Designing a minibinder against ribosomal protein uS9

The surface covered by the binder was a face of β-strands and their connecting loops on small ribosomal subunit protein uS9 from Chlorobium phaeovibrioides. A 65-residue minibinder laid two helices across it. All structures and binding effects described here were computed, and none should be taken as an experimental result.

Target sequence: MKEVIDTVGRRKTSVARVFMTPGKGRVIINKLPAEEYFKDEVKCRVALRPLVLAEKTEDFDIKVNVHGGGISGQSGAVSLAIARALAETDDSVRAVFKPERLLTRDPRMVERKKFGRKKARKSFQFSKR

Starting binder sequence: SRYEEVELALVMVEELLDDADFRDERARRWVELAFRHYREEVERYGTAEQRRRFRRLLRRFRRRL

In silico complex, binder last:
């Protein structure tokens, strides 16, 4: 078993990175307990749902760094990163996560690279400013 | 992007280091694991600045041991 599980989750423009080790259930998000970071109880519950569903709320110590987007996107990014981390430790959780779509990006509406393809954004060779 | 992922790794390592109580062996172990885990990614894919930050963090860690 790996000593460290490191995964990334993305939702809209939010990016979350997880550092997970065997532990006692401590979850820290951006230097704060999860409940303090996601003051809204619903967003906190969304972020931590994979742990509850897998019944592993006390099995790991997890540190998450998340940035970008709004709180809704961040809670989804964190949820996805944690779900992926749990799936790496125990493949059977995928069966539990599948009906809840915890490992699936929501509707594909992420436009990150489509703008890059349609027009050169980085080095503005076209002067459409 | 790769730059953003390395940036998050550096932030992760820095926060673990800053928050650790070095009298607690488990906390020291956790910090050590983070440096070992992220080292290859930072060295291989990080910018010169990112690699320099990682090395400074590692020196801080070693001095506290």
């Amino acid at each position: 078993m790996k000593e460290v599980i490191d995964t990334v989750g993305r939702r809209k423009t939010s990016v979350a990175r997880v550092f997970m080790t065997p532990g006692k259930g401590r979850v820290i998000i951006n230097k704060l307990p999860a409940e303090e970071y996601f003051k809204d109880e619903v967003k906190c519950r969304v972020a931590l749902r994979p742990l509850v569903l897998a019944e592993k709320t006390e099995d790991f110590d997890i540190k998450v760094n998340v940035h970008g987007g709004g709180i809704s996107g961040q809670s989804g990014a964190v949820s996805l990163a944690i779900a992926r981390a749990l799936a790496e430790t125990d493949d059977s959780v995928r069966a539990v996560f599948k009906p809840e779509r915890l490992l699936t990006r929501d509707p594909r509406m992420v436009e990150r690279k489509k703008f890059g393809r349609k027009k050169a954004r980085k080095s503005f060779q076209f002067s459409k400013r | 992007s790769r730059y953003e992922e390395v940036e998050l790794a550096l932030v992760m390592v820095e926060e673990l280091l800053d928050d650790a109580d070095f009298r607690d062996e488990r906390a020291r172990r956790w910090v050590e694991l983070a440096f070992r885990h992220y080292r290859e990614e930072v060295e291989r894919y990080g910018t010169a600045e990112q690699r320099r930050r990682f090395r400074r963090l590692l020196r801080r860690f070693r001095r506290r041991l």

The binder's first helix ran past target residues R10, V15, R17, K63 and N65, while its second covered target F19, T21 and the stretch from E3 to D6. Each trial mutated the best design so far, called the baseline, and was compared with it.

Trial 1. Following V to M at position 11, in the first helix, the complex showed about the same predicted binding. Binder V11 had only grazed target N65, and the longer methionine reached target H67. Meanwhile, a backbone hydrogen bond between binder M12 and target N65 disappeared. The gain and loss may have cancelled, and the starting design remained the baseline.

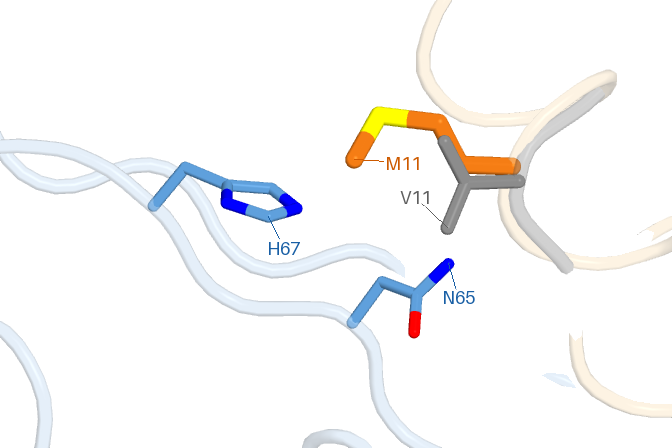
V to M at position 11 beside target N65 and H67, with the old side chain gray, the new one orange and target residues blue. These views use one predicted model apiece and draw its polar contacts as dashes; the description keeps to bonds found in a majority of the models.

Trial 2. With L to A at position 8 applied, binding was predicted to be roughly maintained. This first-helix leucine had rested against target V15, R17, N65 and H67, whereas alanine kept only R17 and N65. Binder M12 also traded its contacts with target N65 for packing against R17, which perhaps compensated for the smaller side chain. The mutation was not kept.

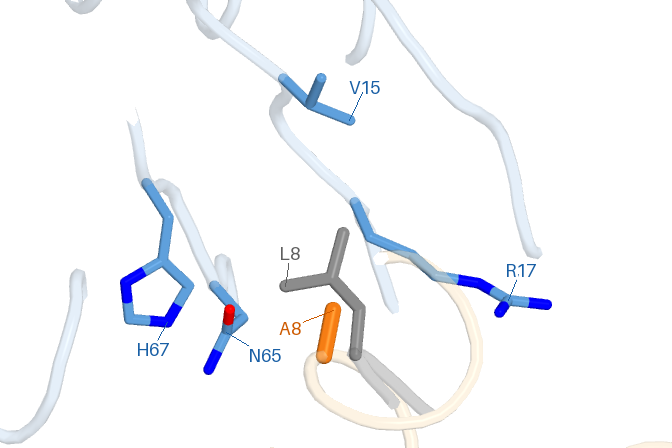
L to A at position 8, with target V15, R17, N65 and H67.

Trial 3. Under S to F at position 1, A to L at position 9 and E to L at position 15, predicted binding was worse. The model could not place this variant reliably. Binder S1 and A9 had made only glancing contact with target R10 and R17, respectively. Binder E15 had formed a salt bridge with target K63 and a hydrogen bond with N65, neither of which a leucine side chain can make. That loss was a plausible cause, but the three mutations could not be judged separately, and all were dropped.

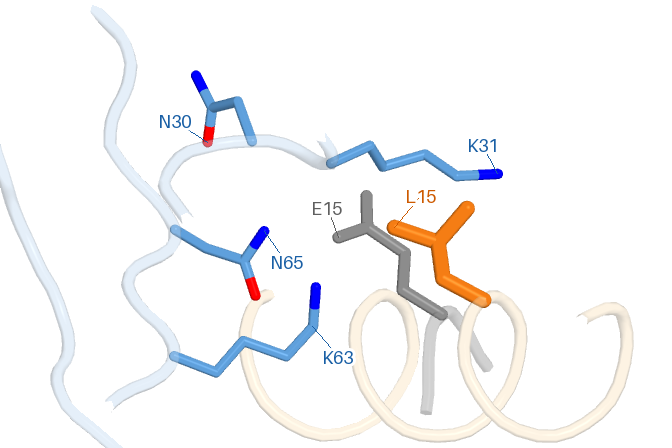
E to L at position 15, laid onto the earlier pose, with target N30, K31, K63 and N65.

Trial 4. Substituting W to N at position 30, in the second helix, reduced predicted affinity. The tryptophan had lain against target F19, T21 and D61 and formed a hydrogen bond with T21. The variant had no dependable bound structure. Asparagine can form hydrogen bonds too, but it was probably too short and polar to replace a ring on this patch. The baseline stood.

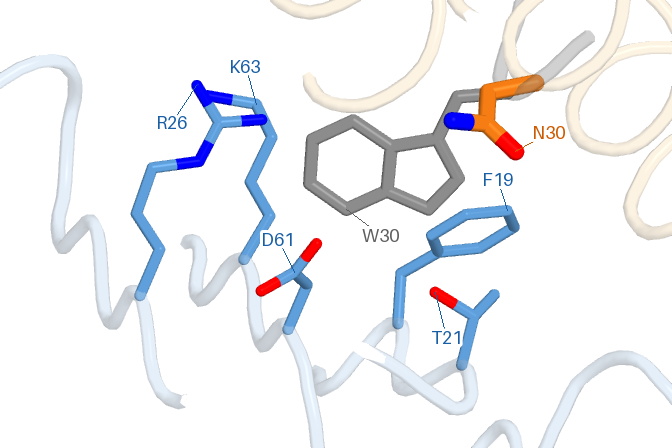
W to N at position 30, laid onto the earlier pose, with target F19, T21, R26, D61 and K63.

Trial 5. The computed comparison placed W to Y at position 30 above the baseline. Tyrosine gave up target D61 but preserved the packing on F19 and T21 and the hydrogen bond to T21. Elsewhere, binder E4 gained a salt bridge with target R10, binder E5 met target V8, and binder R26 no longer sat near the like-charged target K24. An aromatic ring with a polar group seemed to suit the site, although the benefit may have come from these wider adjustments. The Y30 design became the baseline.

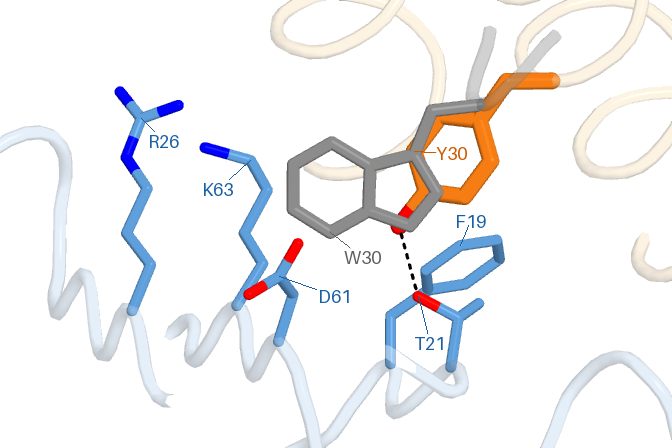
W to Y at position 30, with target F19, T21, R26, D61 and K63.

Trial 6. The next mutation was A to F at position 9, and the predicted verdict was strongly destabilizing for binding. The alanine, in the first helix, had just brushed target R17, and no trustworthy pose emerged with phenylalanine. Slight contact need not mean spare room: a large ring may have crowded the target or the binder's own helices. Alanine was retained.

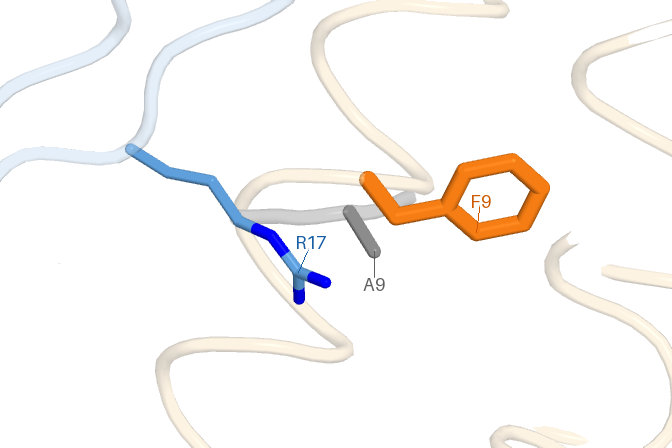
A to F at position 9, laid onto the earlier pose, beside target R17.

Trial 7. Following L to S at position 8, the complex showed impaired binding in the prediction. The leucine had covered target V15, R17, N65 and H67, and the serine variant's placement was uncertain. Since alanine had been tolerated in the starting design, small size alone was an unlikely explanation. Serine's polarity or its weaker tendency to form a helix may have mattered more. Leucine stayed.

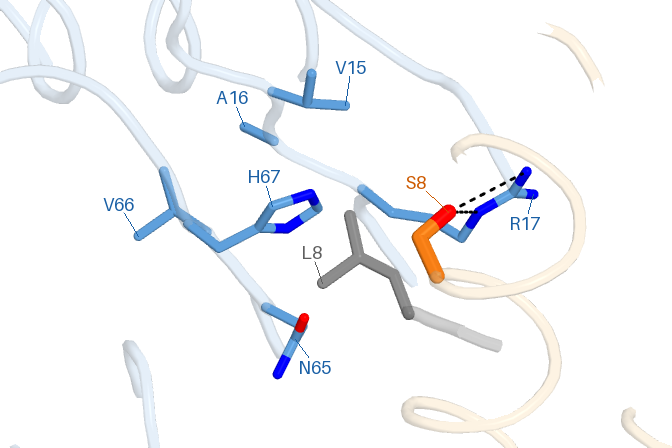
L to S at position 8, with target V15, A16, R17, N65, V66 and H67.

Trial 8. With E to Q at position 41 applied, binding was expected to be reduced. This second-helix glutamate had formed a salt bridge with target R17 while lying near the negatively charged target D6. Glutamine removed the charge with little change in shape, and the model lost confidence in the pose. The attraction to R17 apparently outweighed any repulsion from D6, and the glutamate was kept.

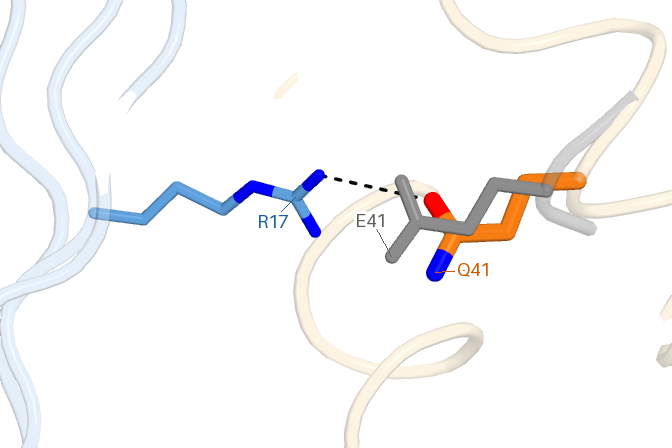
E to Q at position 41, beside target R17.

Trial 9. Under H to Y at position 37, predicted binding was far worse. The histidine, also in the second helix, had fitted against target V4 and D6 and formed a hydrogen bond with D6. No reliable complex was obtained for the variant. Tyrosine is larger and carries its polar group farther out, so it probably could not reproduce that fit. The baseline was unchanged.

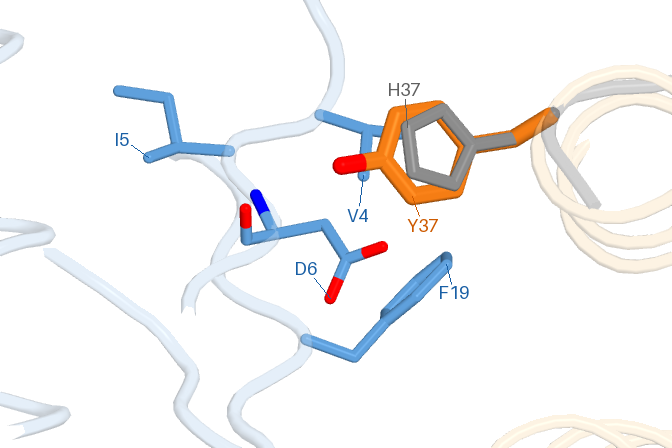
H to Y at position 37, laid onto the earlier pose, with target V4, I5, D6 and F19.

Trial 10. Substituting S to W at position 1 was about neutral for predicted affinity. The serine, in the loop at the binder's N-terminus, had scarcely reached target R10, while tryptophan lay against both R10 and target E111. Extra contact at a chain end, which is often mobile, seemed to be worth little. The mutation was not carried forward.

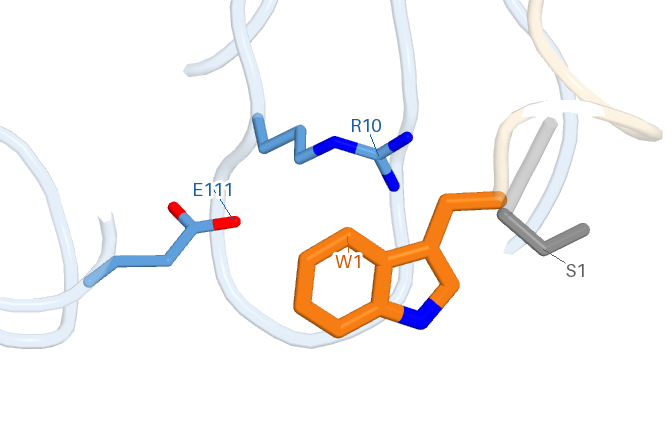
S to W at position 1, with target R10 and E111.

Trial 11. The model placed M to Y at position 12 far below the baseline. This first-helix methionine had nestled among target V18, F19, K63 and N65, and the tyrosine variant could not be positioned with confidence. A flexible chain can bend into a space that a rigid ring cannot, so crowding was a likely explanation. Methionine remained.

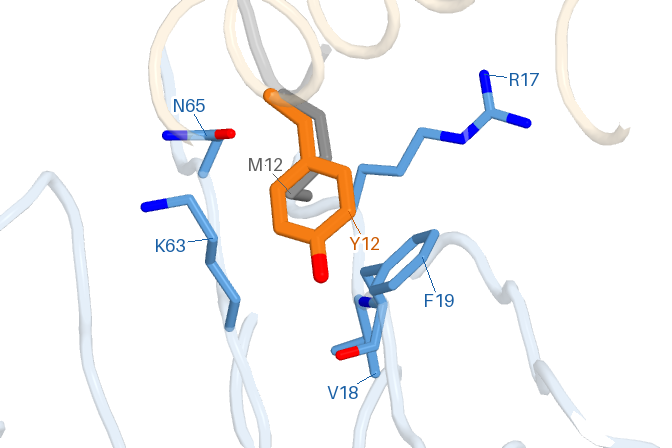
M to Y at position 12, laid onto the earlier pose, with target R17, V18, F19, K63 and N65.

Trial 12. The mutation here was Y to F at position 38, and the predicted verdict was stabilizing for binding. Both rings packed from the second helix against target D6, R17 and F19, and after the change binder H37 also touched target F19. The tyrosine hydroxyl had shown no hydrogen bond to the target, so removing it may have spared the cost of burying a polar group. F38 joined Y30 in the baseline.

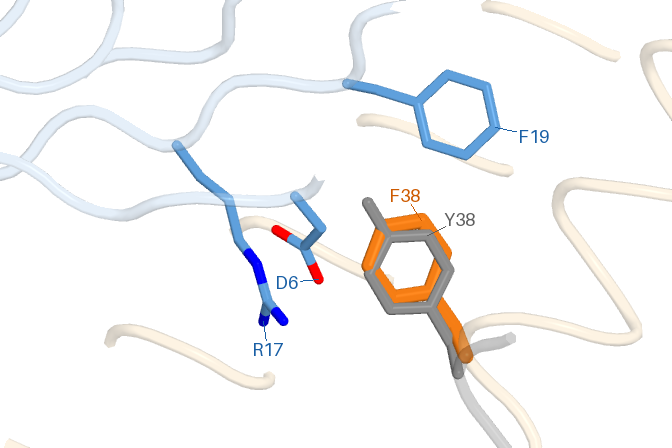
Y to F at position 38, with target D6, R17 and F19.

Trial 13. Following L to A at position 8, E to D at position 15 and R to G at position 26, the modelled complex showed impaired binding. Alanine lost target V15, A16 and V66. Aspartate kept the salt bridge to target K63 but not the hydrogen bond to N65. Neither residue at binder position 26 contacted the target consistently, although glycine can loosen a helix. Binder V11 gained packing on target N65, but binder E4 lost its salt bridge to target R10, and binder M12 its backbone hydrogen bond to N65. No single mutation could be blamed, and none was kept.

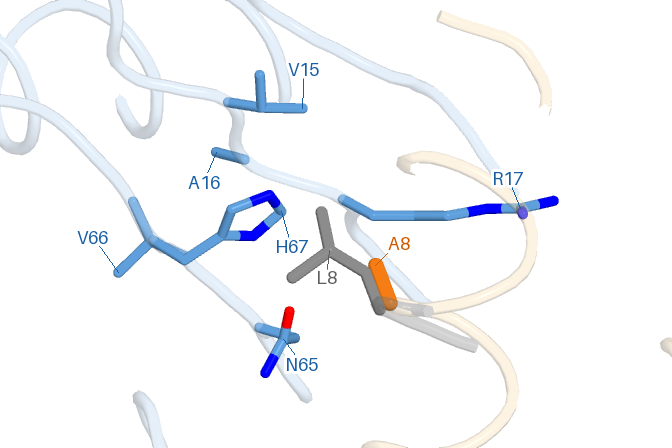
L to A at position 8, with target V15, A16, R17, N65, V66 and H67.

Trial 14. With V to N at position 11 applied, predicted binding was greatly enhanced. Where valine had hardly met target N65, asparagine packed against it and formed a hydrogen bond. Binder D18 also gained a salt bridge with target K31, while binder M12 lost contact with target V64 and its backbone hydrogen bond to N65. Since methionine had brought no benefit here, a matching polar partner for N65 probably mattered more than added bulk. N11 entered the baseline.

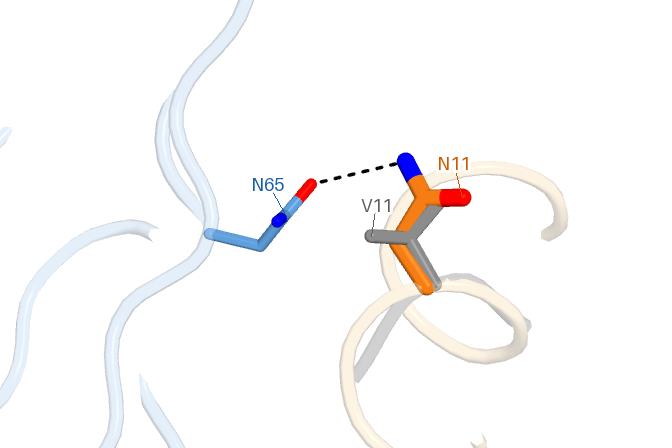
V to N at position 11, beside target N65.

Trial 15. Under E to Y at position 5, M to S at position 12 and Y to W at position 30, predicted binding was better. Binder Y5 replaced a salt bridge to target R10 with a hydrogen bond and added packing on target V15. Binder S12 kept only target K63, giving up R17, F19 and N65. The restored W30 held target F19 and T21 and extended to I28, D61, I62 and K63. Binder L16 now touched target F19, and binder R26 packed on target K24 and paired with D61, though binder D18 lost its salt bridge. The small serine may have let the second helix settle differently, but the mutations were not tested apart in this background. All three were carried forward.

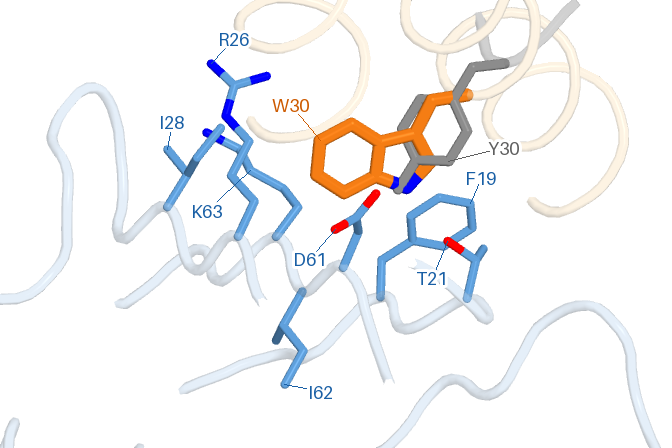
Y to W at position 30, with target F19, T21, R26, I28, D61, I62 and K63.

Trial 16. Substituting L to W at position 33 sharply reduced predicted affinity. Like the leucine, the tryptophan packed on target E3 and V4, and it added a hydrogen bond to E3. However, binder W30, one helical turn away, lost its hydrogen bond to target T21 and its contact with I28. The new ring seemed to disturb a more valuable neighbor, and it was discarded.

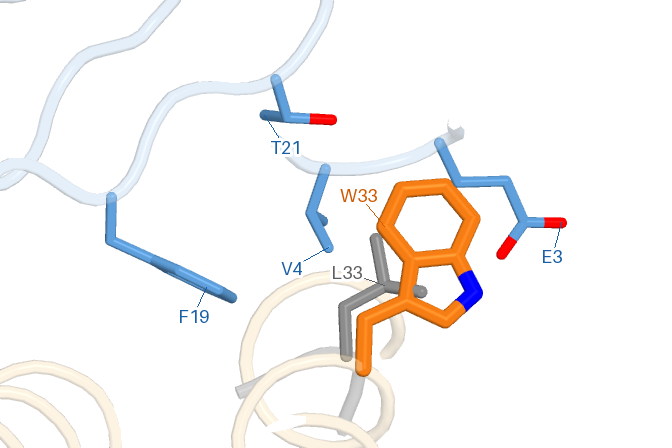
L to W at position 33, with target E3, V4, F19 and T21.

Trial 17. The prediction placed E to P at position 4 far below the baseline. The glutamate had formed a salt bridge with target R10, packed on V15 and H67, and made a hydrogen bond to H67. Proline made no lasting contact, the binder shifted on the target, and binder R26 lost target K24 and D61. Both the missing charge and proline's constraint on the first helix could have contributed. The baseline stood.

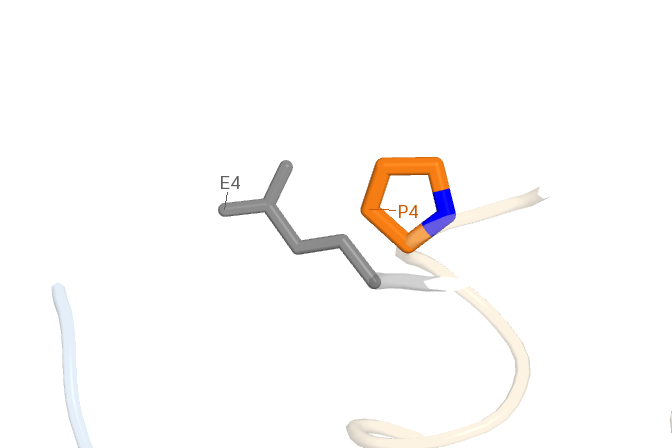
E to P at position 4, with the old binder laid onto the new pose and no target residue near enough to draw.

Trial 18. The mutations were E to D at position 15, W to F at position 30 and E to D at position 41, and the predicted verdict was strongly destabilizing for binding. No convincing pose was found. The shorter aspartates may have struggled to reach target N65 from position 15 and target R17 from position 41, and a phenylalanine side chain could not form the hydrogen bond to target T21. Their separate effects were unresolved, and all were dropped.

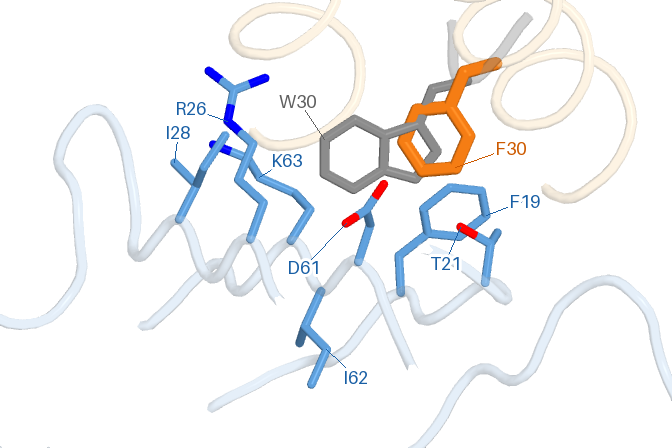
W to F at position 30, laid onto the earlier pose, with target F19, T21, R26, I28, D61, I62 and K63.

The best design overall came from trial 15. It differed from the start by E to Y at position 5, V to N at position 11, M to S at position 12 and Y to F at position 38, with position 30 back at tryptophan. Its predicted binding was far better than that of the start, and its interface was modelled with confidence.

Final binder sequence: SRYEYVELALNSVEELLDDADFRDERARRWVELAFRHFREEVERYGTAEQRRRFRRLLRRFRRRL

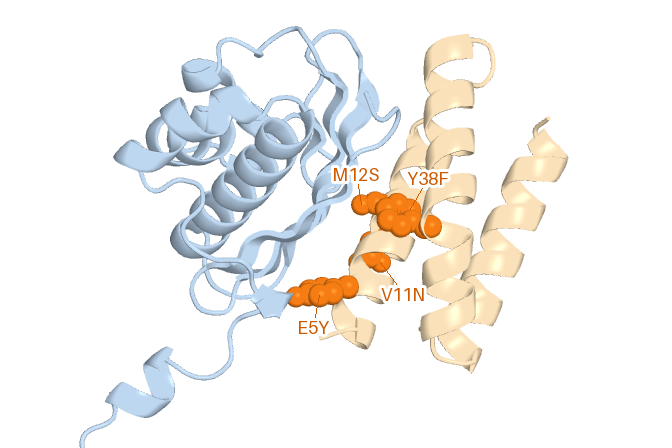
The whole final complex, with the target pale blue, the binder pale orange and side chains that differ from the start as orange spheres.

On the binder's first helix, the predictions favored asparagine at position 11 to pair with target N65, and a nonpolar residue at position 8 against target R17 and N65. They supported keeping E4 for target R10 and H67, and E15 for target K63 and N65, although position 15 was never changed alone. Binder Y5 and S12 were favored only as a set with W30.

On the second helix, the predictions favored covering target F19 with aromatic rings: tryptophan or tyrosine at position 30, able to form a hydrogen bond with target T21, and phenylalanine at position 38. They also favored histidine at position 37 for target D6 and glutamate at position 41 for target R17. The changes to avoid were large rings at binder positions 9, 12 and 33, tyrosine at 37, small polar residues at 8 and 30, proline at 4 and loss of the charge at 41.